Antibody edits on the helices and strand of a ParE protein

The binder, an antibody Fv, covers a surface made of two helices and a nearby strand, where hydrophobic patches lie among charged side chains. The target is the plasmid stabilization system protein ParE from an unclassified Imperialibacter, possibly just one domain of it. All structures and binding effects here are computed, and none is a laboratory measurement.

Target sequence: MTFEVVIKPDAERDISESAIWYEKKVTGLGRDFLDALETMFLRLETRPLIYQPRYKLVRMAKLKRFPFCVHFTIEKEKIIVHAVLHTKKSPRIWLKRQK

Starting design: VH: QVQLQESGPGLVKPSETLSLTCTVSGGSISSSRYSWGWIRQPPGKGLEWIGSIYNGESIYYNPSLKSRVTISVDTSKNQFSLKMNSMTAADTAVYYCARLPNRGLGGVLSRPRPDNGYWGQGTLVTVSS VL: QSALTQPPSVSGAPGQRVAISCTGSSANIGGGIPVHWYQQLPRTAPKLLIYGFGDRPSGVPDRFSGSQSGTSASLVITGLQPEDEADYFCQSYDVREWAVVFGTGTKVTVL

Folding the sequences together gives this model.
Amino acid sequence: MTFEVVIKPDAERDISESAIWYEKKVTGLGRDFLDALETMFLRLETRPLIYQPRYKLVRMAKLKRFPFCVHFTIEKEKIIVHAVLHTKKSPRIWLKRQK
Amino acid sequence: QVQLQESGPGLVKPSETLSLTCTVSGGSISSSRYSWGWIRQPPGKGLEWIGSIYNGESIYYNPSLKSRVTISVDTSKNQFSLKMNSMTAADTAVYYCARLPNRGLGGVLSRPRPDNGYWGQGTLVTVSS
Amino acid sequence: QSALTQPPSVSGAPGQRVAISCTGSSANIGGGIPVHWYQQLPRTAPKLLIYGFGDRPSGVPDRFSGSQSGTSASLVITGLQPEDEADYFCQSYDVREWAVVFGTGTKVTVL
């Protein structure tokens, strides 16, 4: 069974801001960050259930090379990405983003 | 294979509203894997993005056109439409609908589906007094 | 209002190499956002030529290549052929404006 990743507007903003921040630090690092995210989203499309719920059905998947987590829920056959946040950020941030 | 076709009037009077429809076959506009957009090209000039729809429901607009543009979706007919108010001669262009090569709303994650980048044939819209 | 800047035209003889630049800002190309390239033959819709970070769709010859660095991207055509005479547009996304942005376009003339 294959799921579809849906990236919410606030999550896209999270991704954009982080990619630009990394690219300013080291040329090419923003690209590497985006590649890591795409790899994670492909994994979620096939095996989202290996990431257990952590809070109110929200699951978290940590990127391999970057200290960021993808915060998502599963609704039918869709993976709803609510946030992409640094691992030090509070989970309460995405609770205010419910749309 | 995905095909896109624009339909609507080729002539619009100044100050009137343009209304175009894009009919999609061979794929679903409700898929979260793609964005679907309206782009225009004035004769002899470049391409200007008008707006996009994502996941059959989320709609984004070019900030410079936003005040007079509305994009809508009819998922039951697999169609999306463009309305543009207050047309002027400067709006004369070929109008295209397209499936854009991005997964999300703004194209940040546009790495890649080789099957992306399909465009309709385009329709010339002339604004004439 | 954001457009990516391209030279209006470039030319080359058959068999030669031409390069087309596409220059943006830190909010698009400079942020690591991918650059796509389209070829537009006369009186036709644009066709995707290069996507992502230099990938070619099936059927596009390997004499077309794309790259990006800093705030700029480049499309290179080696072994220029008469059928390459067309308009070429780059495309990216501007994260500050939340807008798809196209380049100003470059006409390639084969001498």

Numbering runs sequentially along each chain. Binder residues are marked VH or VL, and unmarked residues belong to the target. At the start, VH CDR-H1 and CDR-H2 hydrogen-bond to the strand from Glu4 to Ile7, CDR-H3 reaches Leu34, Phe41 and the acidic residues around them, and VL rests on the helices.

The first variant has aspartate in place of VH Ser58 in CDR-H2 and valine in place of VL Gly32 in CDR-L1. The serine has no stable contact, and the glycine only grazes Glu23, Arg31 and Leu34. On a quick pass, the pair is predicted to help binding, and it becomes the running best. VH Asp58 forms a salt bridge with Lys8 and lies against Pro9, while VH Glu57 also engages Lys8. VL Val32 settles against Ala19, Ile20, Glu23 and Gly30. Charge pairing and filling a largely nonpolar patch could both contribute.

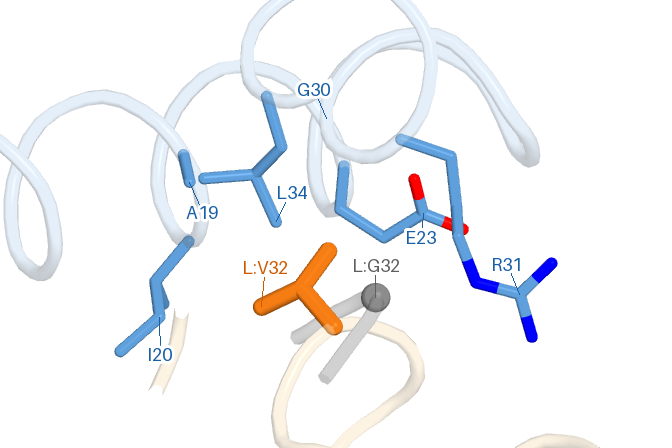
Valine in place of VL Gly32 near Ala19, Ile20, Glu23 and Gly30, with the old residue gray, the new one orange and the target blue. In every panel, a dashed line is a polar contact in that particular model; the text goes by what most predictions agree on, which may be fewer bonds.

Next come isoleucine in place of VH Val108, a CDR-H3 residue touching Ile15, Ser16 and Leu34, and alanine in place of VL Val32, which covers the Ala19 and Ile20 patch. Within the binder, these edits decrease predicted affinity, and neither is kept. The isoleucine finds no new partners, while the alanine retains Glu23 and Gly30 but no longer reaches Ala19 or Ile20. Lost hydrophobic packing is the likely cost.

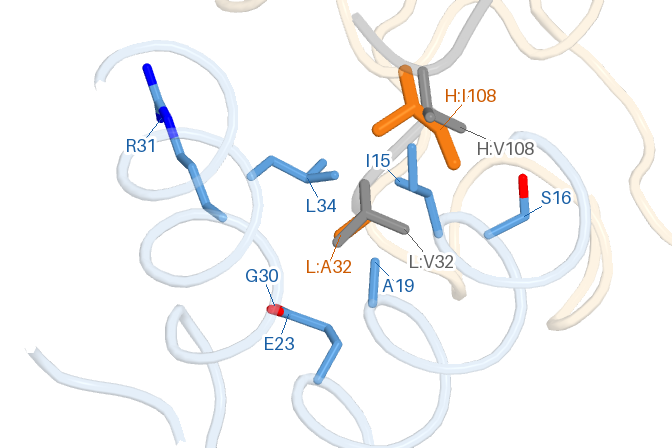
Alanine in place of VL Val32 and isoleucine in place of VH Val108, with Ile15, Ser16, Ala19, Glu23 and Leu34.

Another variant puts isoleucine in place of VH Ser31, at the fringe of Glu4, and lysine in place of VH Arg111, which lies against Glu38. Computationally, it binds unfavorably compared with the running best. Both new side chains only skim the target. VH Arg33 gains a salt bridge with Glu4 and VL Trp98 reaches Asp10, but VH Ser32 loses backbone-mediated hydrogen bonds to Glu4 and Val5. A looser hold on the strand may outweigh the gains.

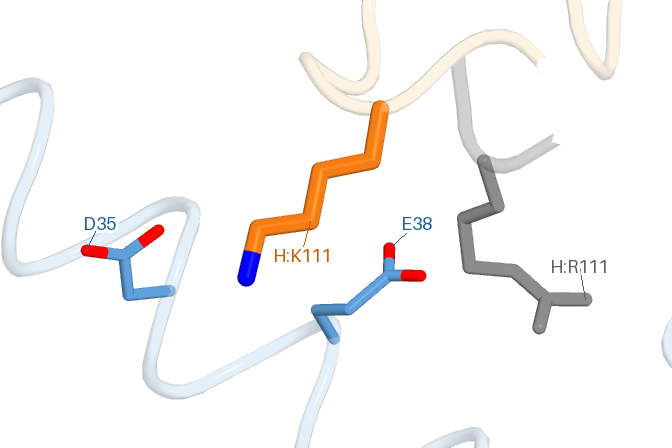
Lysine in place of VH Arg111 near Asp35 and Glu38, with the old binder overlaid on the new pose.

Histidine in place of VH Tyr54 is then paired with proline in place of VL Val32. The tyrosine rests on Val6 and Ile7 and hydrogen-bonds to the Ile7 backbone, and the valine occupies its helical patch. The pair seems to hurt modelled binding and is dropped. The pose shifts, the histidine holds no lasting contact, and VH Arg111 leaves Glu38. The proline touches Glu23 and Arg31, away from Ala19 and Ile20. Either edit could have moved the binder.

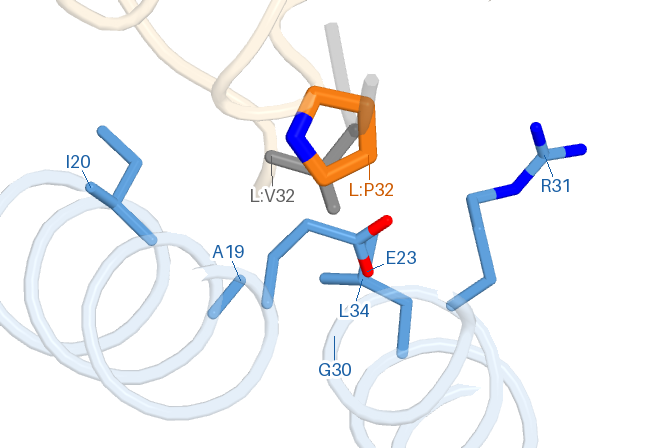
Proline in place of VL Val32, with Ala19, Ile20, Glu23 and Arg31.

The following variant has methionine in place of both VH Tyr54, on the strand, and VH Gly106, which brushes Glu12 from CDR-H3. These edits lower the computed affinity and are set aside. Neither methionine engages the target firmly. VH Asn55 trades its hydrogen bond to Lys78 for one to the Ile7 backbone, and VH Leu109 meets Glu38. Methionine has neither a ring nor a hydroxyl, which may explain why it fails to take over the tyrosine's contacts.

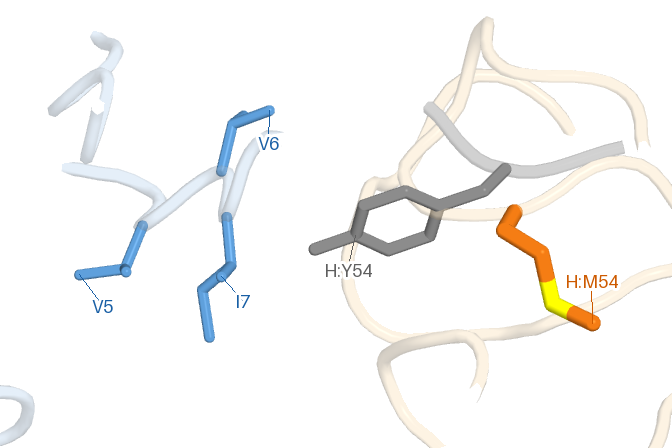
Methionine in place of VH Tyr54 beside Val5, Val6 and Ile7.

Aspartate in place of VH Asn55 comes with arginine in place of VH Ser110. The asparagine touches Val6 and hydrogen-bonds to Lys78, while the serine is at the edge of Glu38. In the model, this binder compares unfavorably with the running best. The aspartate keeps Val6 but loses Lys78, despite their opposite charges. The arginine ends up close to Arg31, where repulsion is plausible, and VH Ser32 again loses hydrogen bonds to the strand.

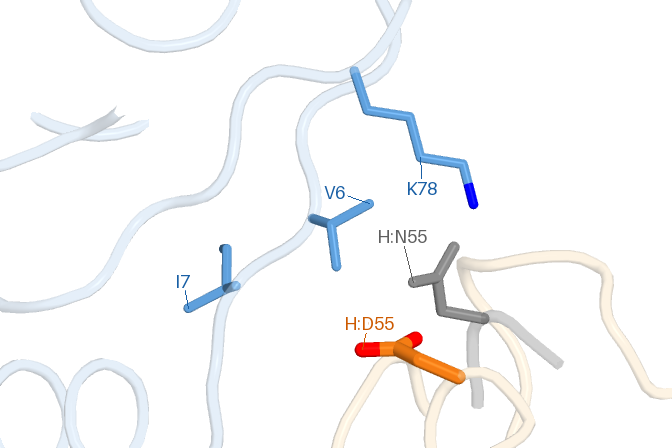
Aspartate in place of VH Asn55, with Val6, Ile7 and Lys78.

The next variant carries tyrosine in place of VH Asn55, the partner of Val6 and Lys78, and arginine in place of VH Gly106, next to Glu12. The prediction is that they hurt binding severely, and the running best stands. No reliable pose emerges, so new contacts cannot be assigned. Both edits add considerable bulk, and crowding is a possible cause.

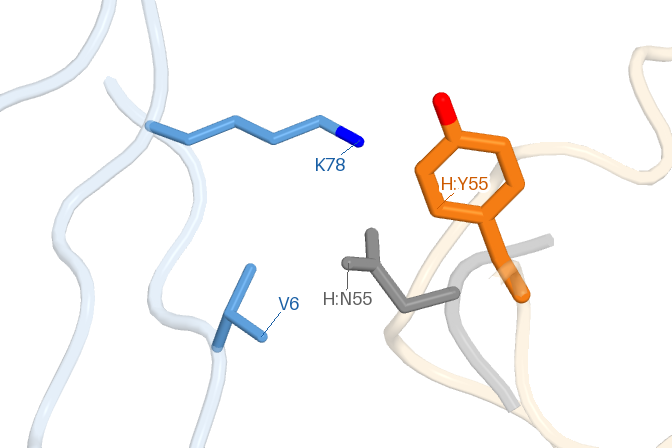
Tyrosine in place of VH Asn55, with Val6 and Lys78.

In VL, asparagine in place of Gly30 is combined with arginine in place of Trp98. The glycine hardly reaches Glu23, and the tryptophan, in CDR-L3, lies on Glu12 and Arg13. Together the edits increase predicted affinity, making this the running best. VL Asn30 now rests against Ile20, extending the coverage of that helix. VL Arg98 sits near the similarly charged Arg13, so its contacts here do not explain the gain, although nearby Glu12 might offset the repulsion.

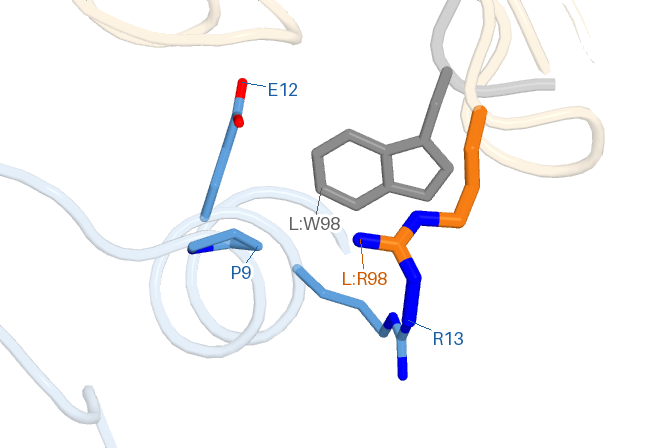
Arginine in place of VL Trp98, with Pro9, Glu12 and Arg13.

Leucine in place of VH Ser32 is tried with valine in place of VH Gly106. The serine hydrogen-bonds to Glu4 and the Val5 backbone and touches Val6, and the glycine now makes a backbone hydrogen bond with Glu12. Computationally, this variant binds less well than the running best. The leucine contacts Val6 and Lys78, the valine merely skims Glu12 and Ser16, and the hydrogen bonds at both positions disappear. VH Ser30 also releases Lys78, and VH Tyr54 and Asn55 leave Val6. Nonpolar contact seems a poor substitute for this polar network.

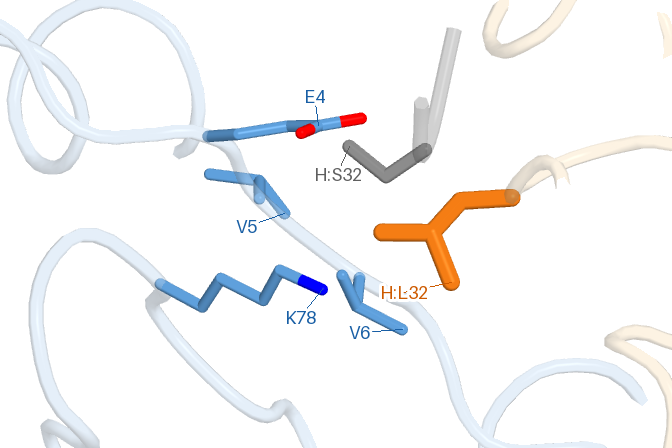
Leucine in place of VH Ser32, with Glu4, Val5, Val6 and Lys78.

Then come histidine in place of VH Gly106, bonded through the backbone to Glu12, and tyrosine in place of VL Val32, whose patch now includes Leu34. This pair appears to hurt predicted binding greatly and is discarded. Yet the histidine keeps the hydrogen bond and leans on Glu12, the tyrosine adds Arg31 to the valine's partners, and VH Asp58 regains Pro9. The contacts do not explain the drop, though large rings in tight spaces could cause strain.

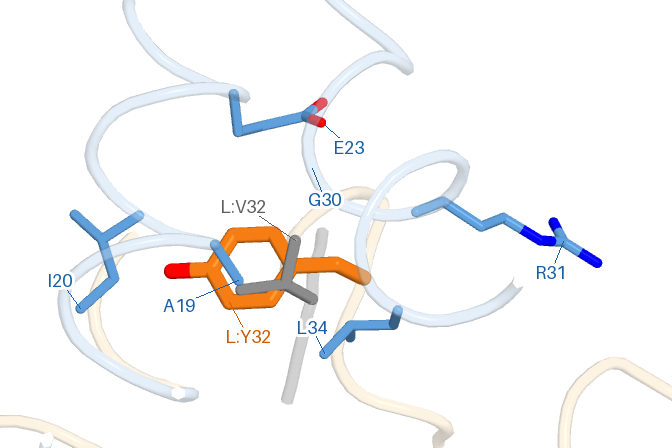
Tyrosine in place of VL Val32 among Ala19, Ile20, Glu23, Gly30, Arg31 and Leu34.

Tyrosine in place of VL Val32, on the same patch, is also tested with arginine in place of VL Asn30, which touches Ile20. The computed affinity decreases, and neither edit is carried forward. The tyrosine again spreads to Arg31, while the arginine gives up Ile20 and only grazes Glu23 and Lys24. Contacts gained elsewhere with Pro9 and Glu12 do not make up the difference. Both tyrosine variants fall behind, hinting at a size limit, though neither isolates it.

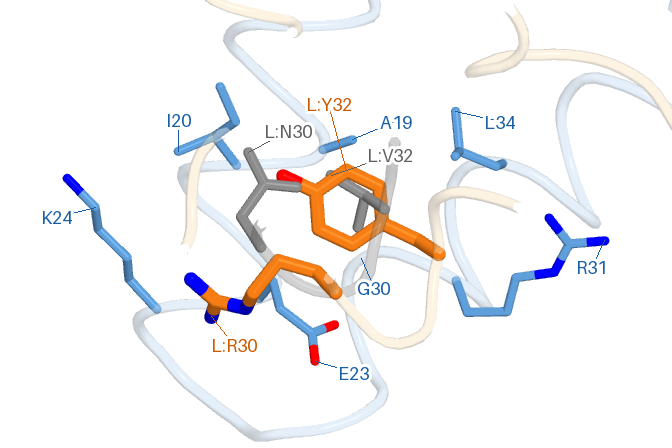
Tyrosine in place of VL Val32 and arginine in place of VL Asn30, with Ala19, Ile20, Glu23, Lys24 and Arg31.

A further variant has glycine in place of VH Ser110, which has no persistent contact, and proline in place of VL Val32, which spans the patch from Ala19 to Leu34. In the calculation it binds favorably compared with the running best and replaces it. The proline holds Ala19, Ile20, Glu23 and Gly30, and the glycine just brushes Leu34. CDR-H3 contacts rearrange: VH Leu105 gains Ile7, VH Leu109 trades Phe41 for Ser16, and VH Val108 leaves Leu34. VH Asp58 also meets Pro9. Glycine may let that loop resettle while proline stiffens CDR-L1. The earlier proline variant had a different background and a shifted pose, so its setback may have come from the accompanying histidine.

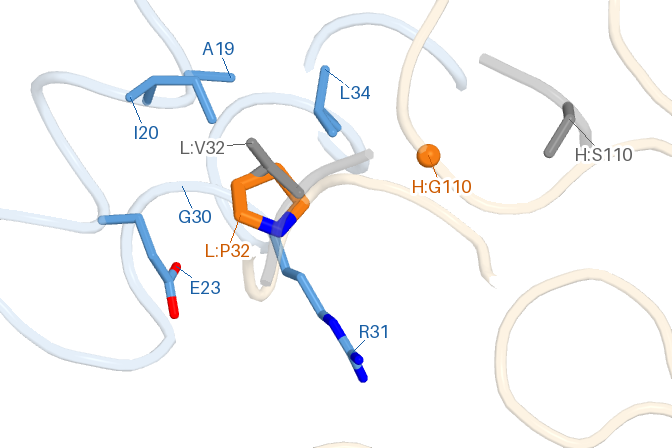
Proline in place of VL Val32 and glycine in place of VH Ser110, with Ala19, Ile20, Glu23, Gly30 and Leu34.

Histidine in place of VH Arg113, on the margin of Glu45, is joined by aspartate in place of VL Phe53, a CDR-L2 residue lying against Arg31. The pair seems to hurt modelled binding and is not retained. The histidine has no steady partner, and the aspartate scarcely reaches Arg31. VH Arg103 loses its salt bridge with Glu38, and other hydrophobic contacts reshuffle. A broad ring may suit Arg31 better than a short acid does from this position.

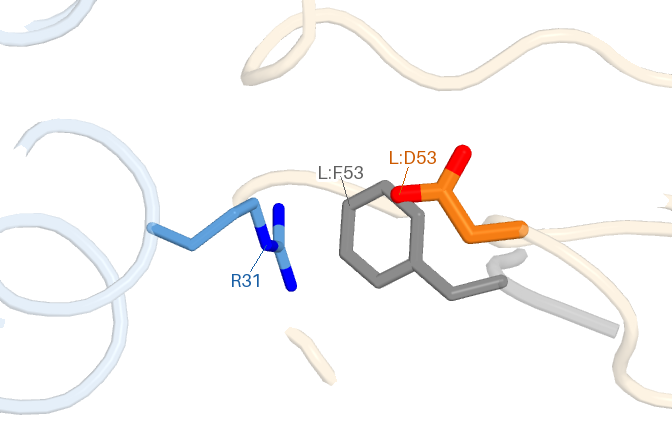
Aspartate in place of VL Phe53 beside Arg31.

Tryptophan in place of VH Tyr54 comes next, with alanine in place of VH Gly107. By now the tyrosine has no stable contact, and the glycine only skims Glu12. The edits reduce predicted affinity and are left behind. Neither new residue engages the target, but the pose shifts. VH Asn55 swaps Lys78 for the Ile7 backbone, VL Gly31 loses its hydrogen bond to Arg31, and VL Pro32 leaves Ile20. The effect is probably indirect, through loop shape.

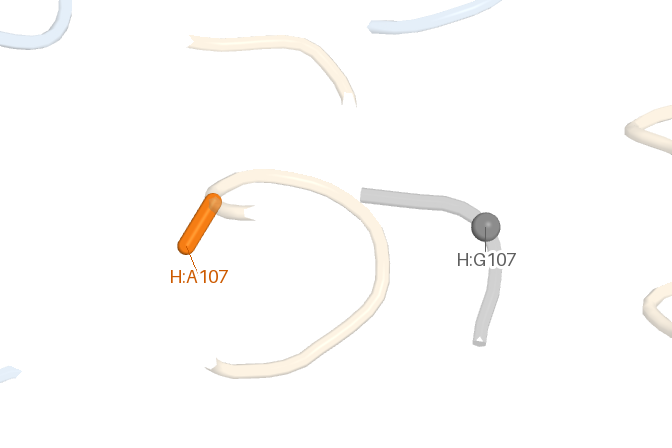
Alanine in place of VH Gly107, with the old binder overlaid on the new pose and no target residue close enough to draw.

In CDR-L1, lysine in place of VL Asn30 is paired with glutamate in place of VL Gly31. The asparagine touches Ile20, and the glycine hydrogen-bonds through its backbone to Arg31. Computationally, this binder fares worse than the running best. The glutamate forms a salt bridge with Arg31, but the lysine finds no lasting partner, and VL Pro32 slides off Ala19, Ile20 and Gly30 toward Leu34. The new charge pair apparently does not repay the lost packing.

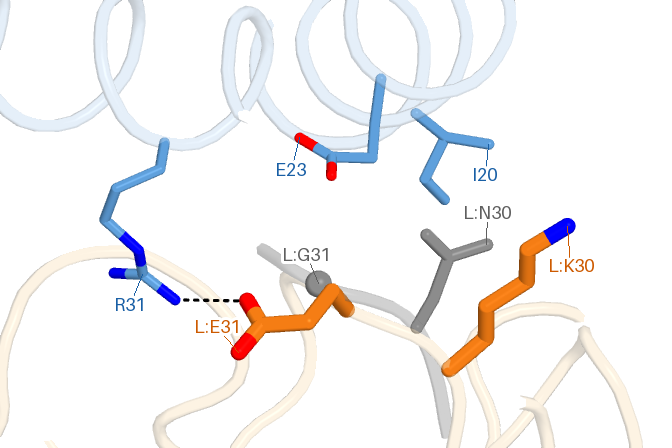
Glutamate in place of VL Gly31 and lysine in place of VL Asn30, with Ile20, Glu23 and Arg31.

The best design overall carries VH Asp58 and Gly110 with VL Asn30, Pro32 and Arg98. It is predicted to bind far better than the start, with a confidently modelled interface.

Final design: VH: QVQLQESGPGLVKPSETLSLTCTVSGGSISSSRYSWGWIRQPPGKGLEWIGSIYNGEDIYYNPSLKSRVTISVDTSKNQFSLKMNSMTAADTAVYYCARLPNRGLGGVLGRPRPDNGYWGQGTLVTVSS VL: QSALTQPPSVSGAPGQRVAISCTGSSANINGPIPVHWYQQLPRTAPKLLIYGFGDRPSGVPDRFSGSQSGTSASLVITGLQPEDEADYFCQSYDVRERAVVFGTGTKVTVL

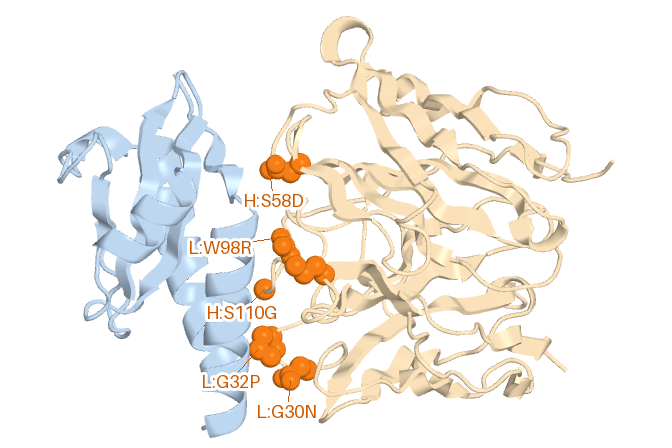
The whole final complex, with the target pale blue, the binder pale orange and the side chains that differ from the start as orange spheres.

On this target, the predictions favor compact nonpolar cover for Ala19, Ile20 and Gly30, supplied by valine or proline at VL position 32, with VL Asn30 also on Ile20. Along the strand they favor small polar side chains: VH Ser31 and Ser32 at Glu4 and Val5, and VH Asn55 at Val6 and Lys78. Lys8 suits the acidic VH Glu57 and Asp58, and Glu38 suits VH Arg103. In the final model, VL Arg98 pairs with Glu12 and the Pro9 backbone despite nearby Arg13. VH Leu105 and Leu109 provide hydrophobic contact with Ile7 and Leu34, and VL Phe53 lays a ring on Arg31.

Because the edits came in pairs, individual effects remain inferences. The predictions lean against enlarging VH Gly106 or Gly107, replacing VH Tyr54, placing arginine at VH position 110, and using alanine or tyrosine at VL position 32. They also discourage adding charges to CDR-L1 at the expense of its packing on Ile20.